A binder at this site has to cover an exposed patch of aliphatic and aromatic side chains while accommodating the acidic and basic residues around it. The target is a four helix bundle protein from Bacteroidota, possibly one domain of a larger chain, and the binder is a nanobody.

Target sequence: MVTIKNFEDLAIWRMSREIVNQFYRDFRKCRDFGFRDQATRAGISIMNNISEGFCRGSDAEFRQFLDISKGSAGEVKNMYYIAEDQEYISGSEALLRRNKLQQLINSLSKFIKYLKSNNR

Starting nanobody: QVQLVESGGGLVQAGGSLRLSCAASGFTEPPLIEAWYRQAPGKEREWVAAIQVISGRTKYADSVKGRFTISRDNAKNTVYLQMNSLKPEDTAVYYCYVLQLDEYWGQGTQVTVSA

Co-folded model of the target and the binder:
């Protein structure tokens, strides 16, 4: 039976989890520790804010946390430009990562729009 | 591939009832939102009812509150719109809408309410 009460069931959460896992793989051997630390905090923030917002239980609070998650997703997308320019990853890998971040950003934007109080 | 298959439209007299169905297939994960929109001749498409799939919370346009009920069958991955006390003003093409990561639209089903 499908349980629809858990944030683990949210497509945006599952996608954020994939993004975080890929980020850790991309930068595991990266020696730019300042970059890694900042990008890691931003990446974890994407995922944390989705789960936190869901657990607050109201659409208004969920929307507020999803706005934060969207901002963090933009930050990680930006950091994949930095990673490409510094040759921490290849240009083709960076493009794939940014496209996935953009897909998450677009989905968050549409869901946030739905969660607004007047709902259209 | 994702498919939305609508059914249940038709011709009904004012005061009658219809139940629209939208069977969704090809999704690997539950959607975020399932909704019904409608478009009457010469008018813009308007939102009618929505359900936030994971929480079960529903919302309705003021014009249909108390008459229409959105629901879903999680096992069948199907969303319903129960339309009661239908009015000629409810005449429109009704569209199923799903948001997962992307937006998906059905082809629409005609509902005609005669006086």
């Amino acid at each position: 039976m499908v349980t629809i009460k858990n944030f683990e069931d949210l497509a945006i959460w599952r996608m954020s989890r994939e993004i975080v896992n890929q980020f850790y793989r991309d930068f595991r051997k990266c020696r730019d520790f300042g970059f890694r630390d900042q990008a890691t905090r931003a990446g974890i923030s994407i995922m944390n804010n989705i789960s936190e917002g869901f657990c607050r239980g109201s659409d208004a609070e969920f929307r507020q946390f999803l706005d934060i998650s969207k901002g963090s997703a933009g930050e990680v997308k930006n950091m994949y430009y930095i990673a490409e320019d510094q040759e921490y990853i290849s240009g083709s890998e960076a493009l794939l990562r940014r496209n996935k971040l953009q897909q998450l950003i677009n989905s968050l934007s549409k869901f946030i729009k739905y969660l607004k109080s007047n709902n259209r | 591939q994702v498919q939305l298959v609508e059914s249940g439209g038709g011709l009904v007299q004012a005061g009658g009832s219809l139940r629209l169905s939208c069977a969704a297939s090809g999704f690997t994960e539950p959607p975020l939102i399932e909704a019904w929109y409608r478009q009457a001749p010469g008018k813009e498409r308007e939102w009618v009812a929505a359900i936030q799939v994971i929480s079960g919370r529903t919302k309705y346009a003021d014009s249909v509150k108390g008459r229409f009920t959105i629901s879903r069958d999680n096992a069948k991955n199907t969303v319903y719109l129960q339309m009661n006390s239908l009015k000629p003003e409810d005449t429109a093409v009704y569209y199923c809408y799903v948001l997962q990561l992307d937006e998906y639209w059905g082809q629409g089903t005609q509902v005609t309410v005669s006086a």

Every structure and outcome here is a prediction model's reading of the interface, and none is measured. Numbering runs sequentially along each chain, not by an antibody scheme. All mutations are in the binder, and each variant is built from and compared with the best design so far, the parent.

What does A50E/L101V do?

Result: The calculation strongly disfavors it. In the parent, A50 rests against target Y114, and L101 in CDR3 covers target A11, I12 and M15. The variant has no reliable placement. A charge beside the tyrosine, a shorter side chain on the hydrophobic patch, or both could be responsible.

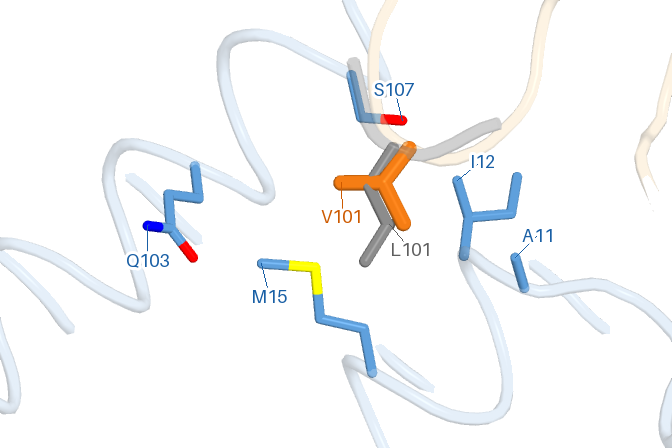
L101V is shown near A11, I12, M15, Q103 and S107, with the old side chain gray, the new one orange and these target residues blue. These views use one predicted model apiece and draw its polar contacts as dashes; the discussion ignores those that don't recur across predictions.

How does E29R/Q100R fare?

Result: It is predicted to be very harmful. Binder E29 forms a salt bridge with target R14 in the parent, while Q100 only grazes target A11 and S107. The model cannot place the variant with confidence. Repulsion from R14 is plausible, but neither arginine is tested alone.

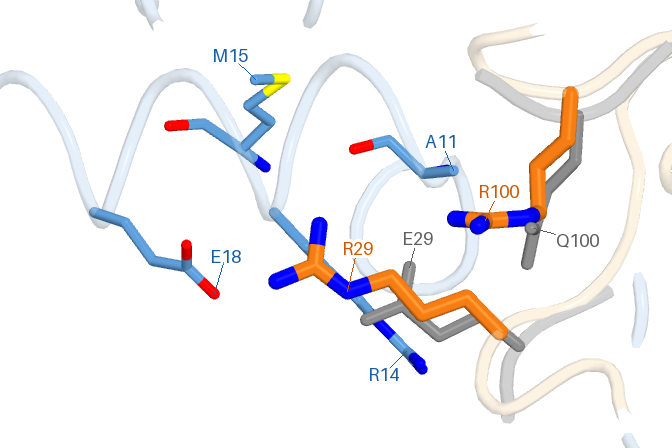
E29R/Q100R is laid onto the parent's pose beside target A11, R14, M15 and E18.

What about L99N/L101T?

Result: By the model, binding becomes much less likely. The parent's L99 lies against target K110 and F111, and its L101 against target A11, I12 and M15. With both leucines replaced by polar residues, no convincing complex emerges, probably because too much nonpolar contact is lost.

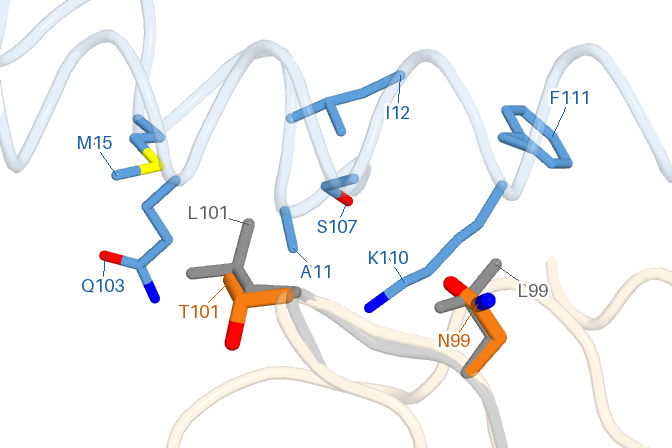
L99N/L101T is laid onto the parent's pose near target I12, M15, K110 and F111.

What happens with S55V?

Result: It is predicted to make little difference, and the parent stays. The CDR2 serine only brushes target I4, whereas valine meets target F54. Binder Q52 meanwhile loses its hydrogen bond to target D59, so gain and loss may cancel.

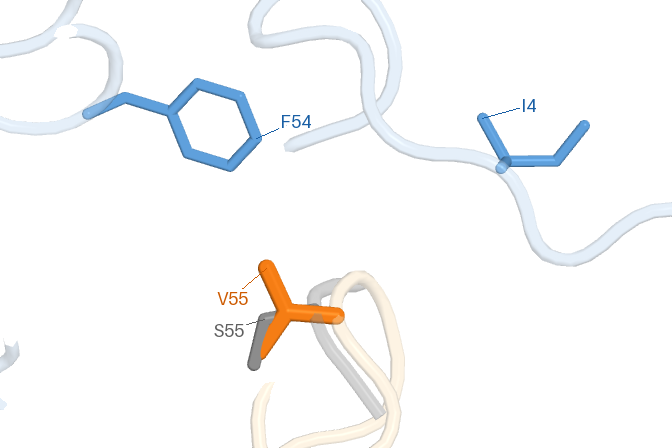
S55V is shown with target I4 and F54.

How does L99N/L101V compare?

Result: This pair is strongly disfavored. The leucines' contacts around target F111 and I12 give way to an uncertain pose. Keeping position 101 nonpolar with valine is not enough alongside N99, though the cost of each mutation cannot be separated.

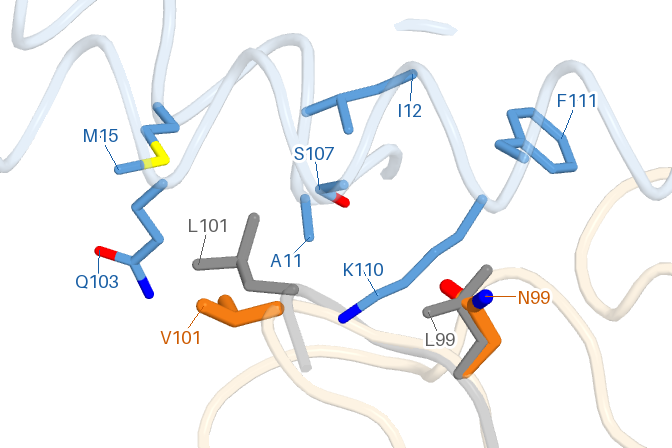
L99N/L101V is overlaid on the parent's pose near target I12, M15, K110 and F111.

What comes of Q52N/E103D?

Result: The calculation favors it, and it becomes the parent. Both side chains shorten by one carbon. Binder N52 keeps the hydrogen bond to target D59 but leaves target F111, and binder D103 adds a salt bridge to the existing contact with target K110. Binder I54 also trades target K5 and D9 for F62 and F111. Better charge pairing or this new aromatic contact could explain the gain.

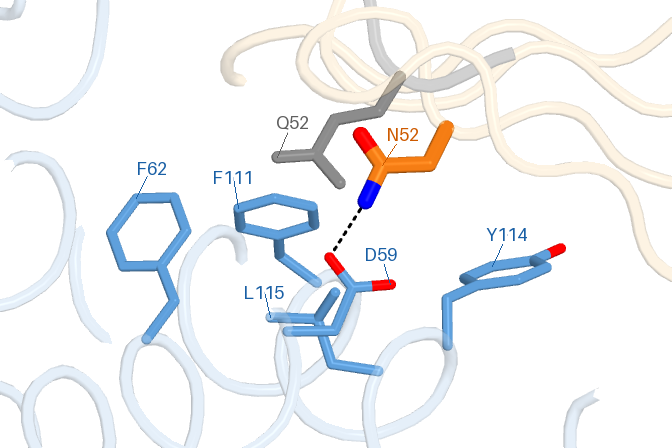
Q52N is shown among target D59, F62, F111, Y114 and L115.

What does P30Y/L32P do in CDR1?

Result: It is predicted to be harmful. Binder P30 sits against target I4, which the tyrosine hardly reaches. Proline at 32 keeps target F111 but exchanges I12 for L10. The pose shifts and binder A50 leaves target Y114, suggesting that moving the proline reshapes the loop and unsettles its neighbors.

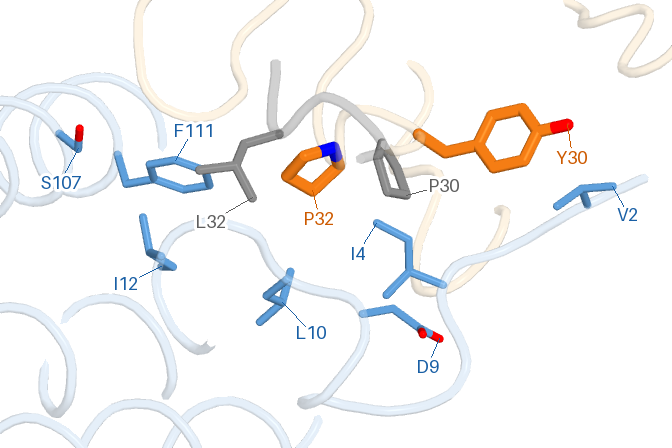
P30Y/L32P is shown near target I4, L10, I12 and F111.

And G56D/D103A?

Result: The model makes this variant less likely to bind. Binder position 56 has no lasting target contact before or after. Alanine at 103 still touches target K110 but cannot form the salt bridge. That loss is the likelier cause, although an effect of G56D cannot be excluded.

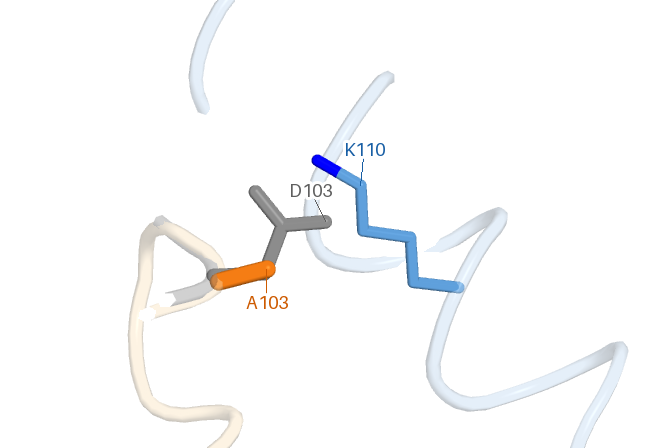
D103A is shown beside target K110.

How does E29L/I54V fare?

Result: It is predicted to be helpful, and both mutations join the parent. Binder L29 gives up the salt bridge to target R14 but still lies against R14 and A11, and adds D9. Binder V54 keeps target F54 and F111, drops its packing against I4, L10 and F62, and forms a backbone-to-backbone hydrogen bond with I4. The smaller side chain may let the main chains approach, but either mutation could supply the benefit.

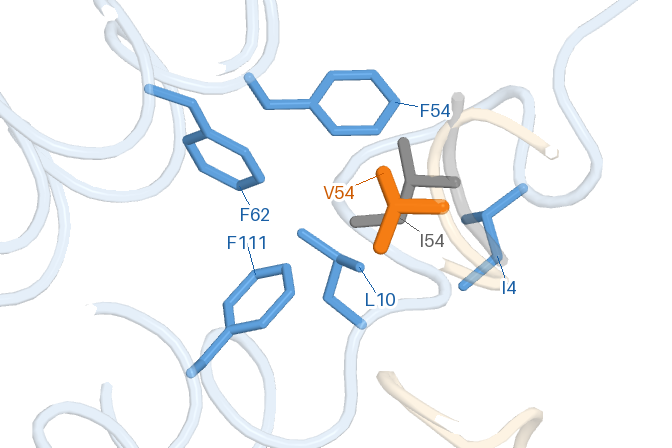
I54V is shown among target I4, L10, F54, F62 and F111.

What happens with N52W/V54D?

Result: The calculation strongly disfavors it. In this parent, N52 touches target Y114 and makes a backbone hydrogen bond with it, while tryptophan meets target D59, F62 and L115 instead. Binder D54 keeps the backbone bond to target I4 but loses F111. The pose moves, and binder I33 also leaves target F111. Added bulk at 52 or charge at 54 could drive this.

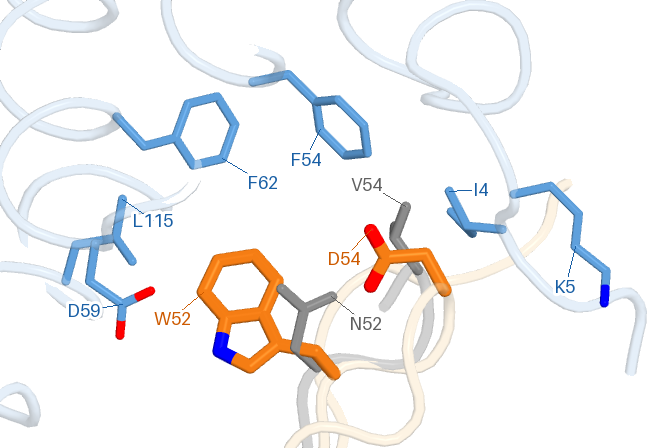
N52W/V54D is shown with the parent laid onto the new pose, near target I4, F54, D59, F62 and L115.

What about L29V/N52L?

Result: It is predicted to be harmless but no better, and is not kept. Binder V29 retains target A11 and R14 while losing D9. Binder L52 swaps target Y114 for L115, and binder Y37 and Y97 pick up Y114, perhaps compensating.

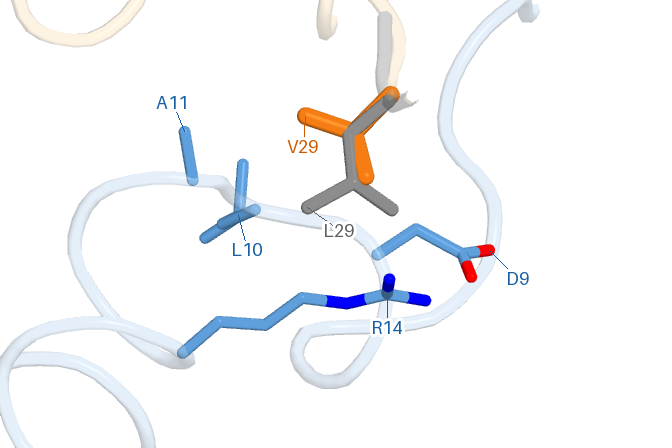
L29V is shown beside target D9, L10, A11 and R14.

How does I33R/S55D compare?

Result: Binding is far less likely, by the model. The parent's I33 nestles against target F111 and Y114, while its S55 only skims target V2, T3 and D59. No dependable pose remains. A charged arginine against the aromatic rings is the obvious suspect, though aspartate near target D59 may contribute.

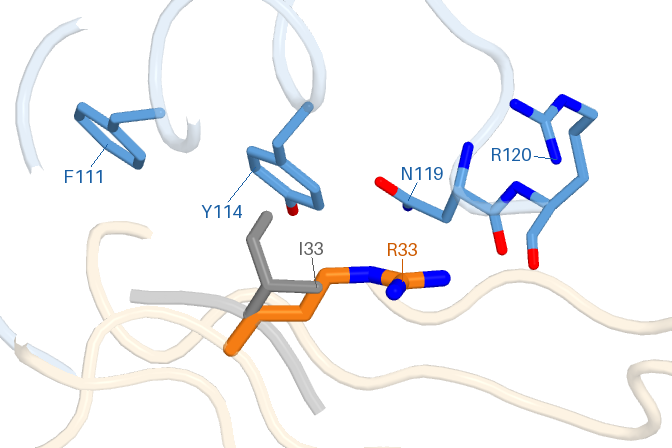
I33R is shown with target F111, Y114, N119 and R120.

What does D102H do?

Result: The calculation is about indifferent, so the parent stands. Histidine keeps this CDR3 position's hydrogen bond to target Q103 and also leans against it. Binder L101 loses its backbone hydrogen bond to target S107, possibly offsetting the gain.

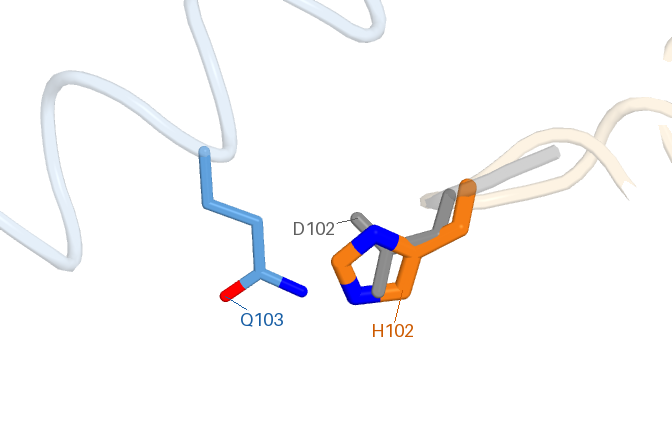
D102H is shown beside target Q103.

What comes of V54W?

Result: It is predicted to be harmful. Tryptophan keeps target F54 and F111 and spreads over I4, G57, D59 and F62, but the backbone hydrogen bond with I4 disappears. The large ring may hold the main chains apart, at a cost that broader contact does not repay.

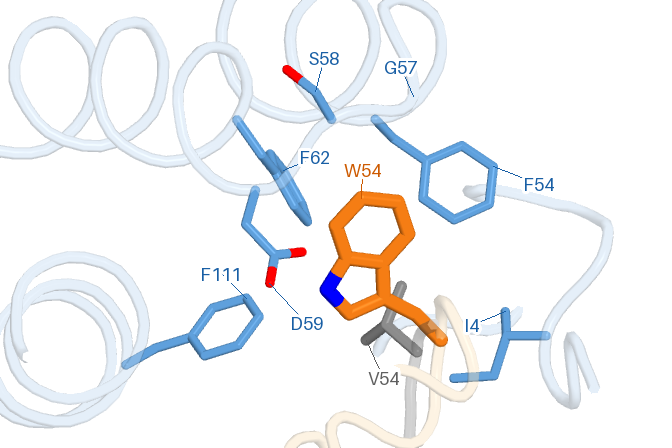
V54W is shown among target I4, F54, G57, D59, F62 and F111.

And V54D alone?

Result: It is strongly disfavored. Of valine's contacts with target I4, F54 and F111, only F54 remains, and binder L32 loses target I12. Burying a carboxylate among nonpolar residues is probably costly. This mutation could by itself account for the N52W/V54D outcome.

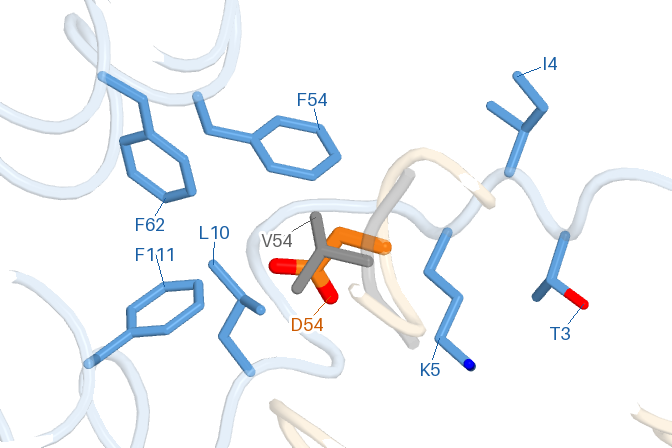
V54D is shown near target I4, L10, F54, F62 and F111.

How does N52M fare?

Result: It is predicted to be neutral and is not carried forward. Methionine loses the backbone hydrogen bond to target Y114 but still touches that residue and reaches L115. Together with L29V/N52L, this suggests that position 52 need not be polar.

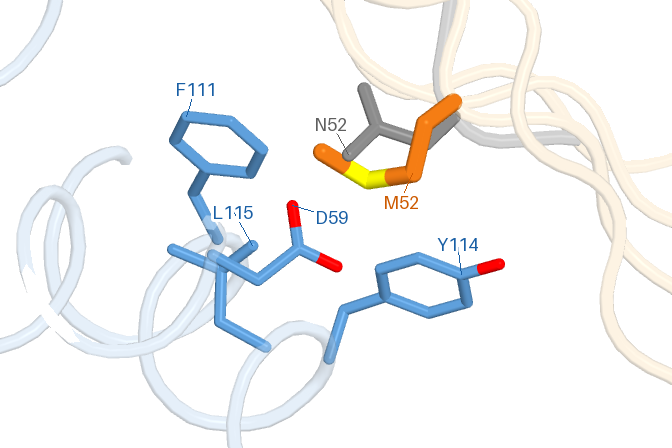
N52M is shown with target D59, F111, Y114 and L115.

What happens with A50G?

Result: The calculation favors it, and it is kept. Alanine's packing against target Y114 gives way to backbone hydrogen bonds to that residue from binder G50 and I51. Binder N52 releases Y114, and binder V54 gains target F62. Removing the methyl group seems to let the tyrosine approach the CDR2 main chain.

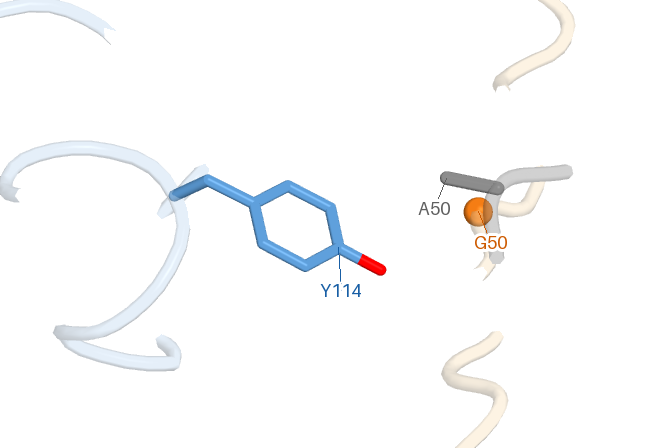
A50G is shown beside target Y114.

The best design overall carries E29L/A50G/Q52N/I54V/E103D. The model finds it far more likely to bind than the starting nanobody and predicts its interface with confidence.

Final nanobody: QVQLVESGGGLVQAGGSLRLSCAASGFTLPPLIEAWYRQAPGKEREWVAGINVVSGRTKYADSVKGRFTISRDNAKNTVYLQMNSLKPEDTAVYYCYVLQLDDYWGQGTQVTVSA

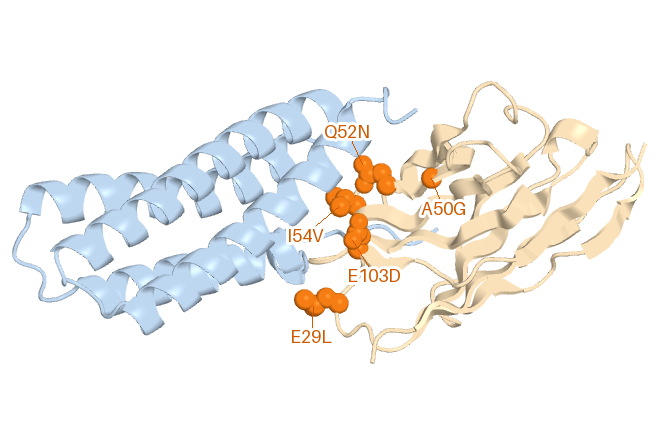
The final complex is shown with the target pale blue, the binder pale orange and the side chains that differ from the start as orange spheres.

What does this target want from a binder?

The predictions favor a nonpolar core: binder L32, I33 and L99 around target F111, and binder L101 over target A11, I12 and M15. Every variant that alters these is disfavored, though always as a double mutation. In CDR2, they favor small side chains that permit backbone hydrogen bonds, with glycine at 50 beside target Y114 and valine at 54 beside target I4 and the phenylalanines. They also favor aspartate at 103, paired with target K110. Binder position 29 accepts leucine or valine without a salt bridge, and position 52 accepts asparagine, leucine or methionine.

The clearest things to avoid, by the model, are aspartate or tryptophan at binder position 54. The paired mutations also argue against charges at 33 or 50, shorter or polar residues at 99 and 101, arginines at 29 and 100, and moving the CDR1 proline.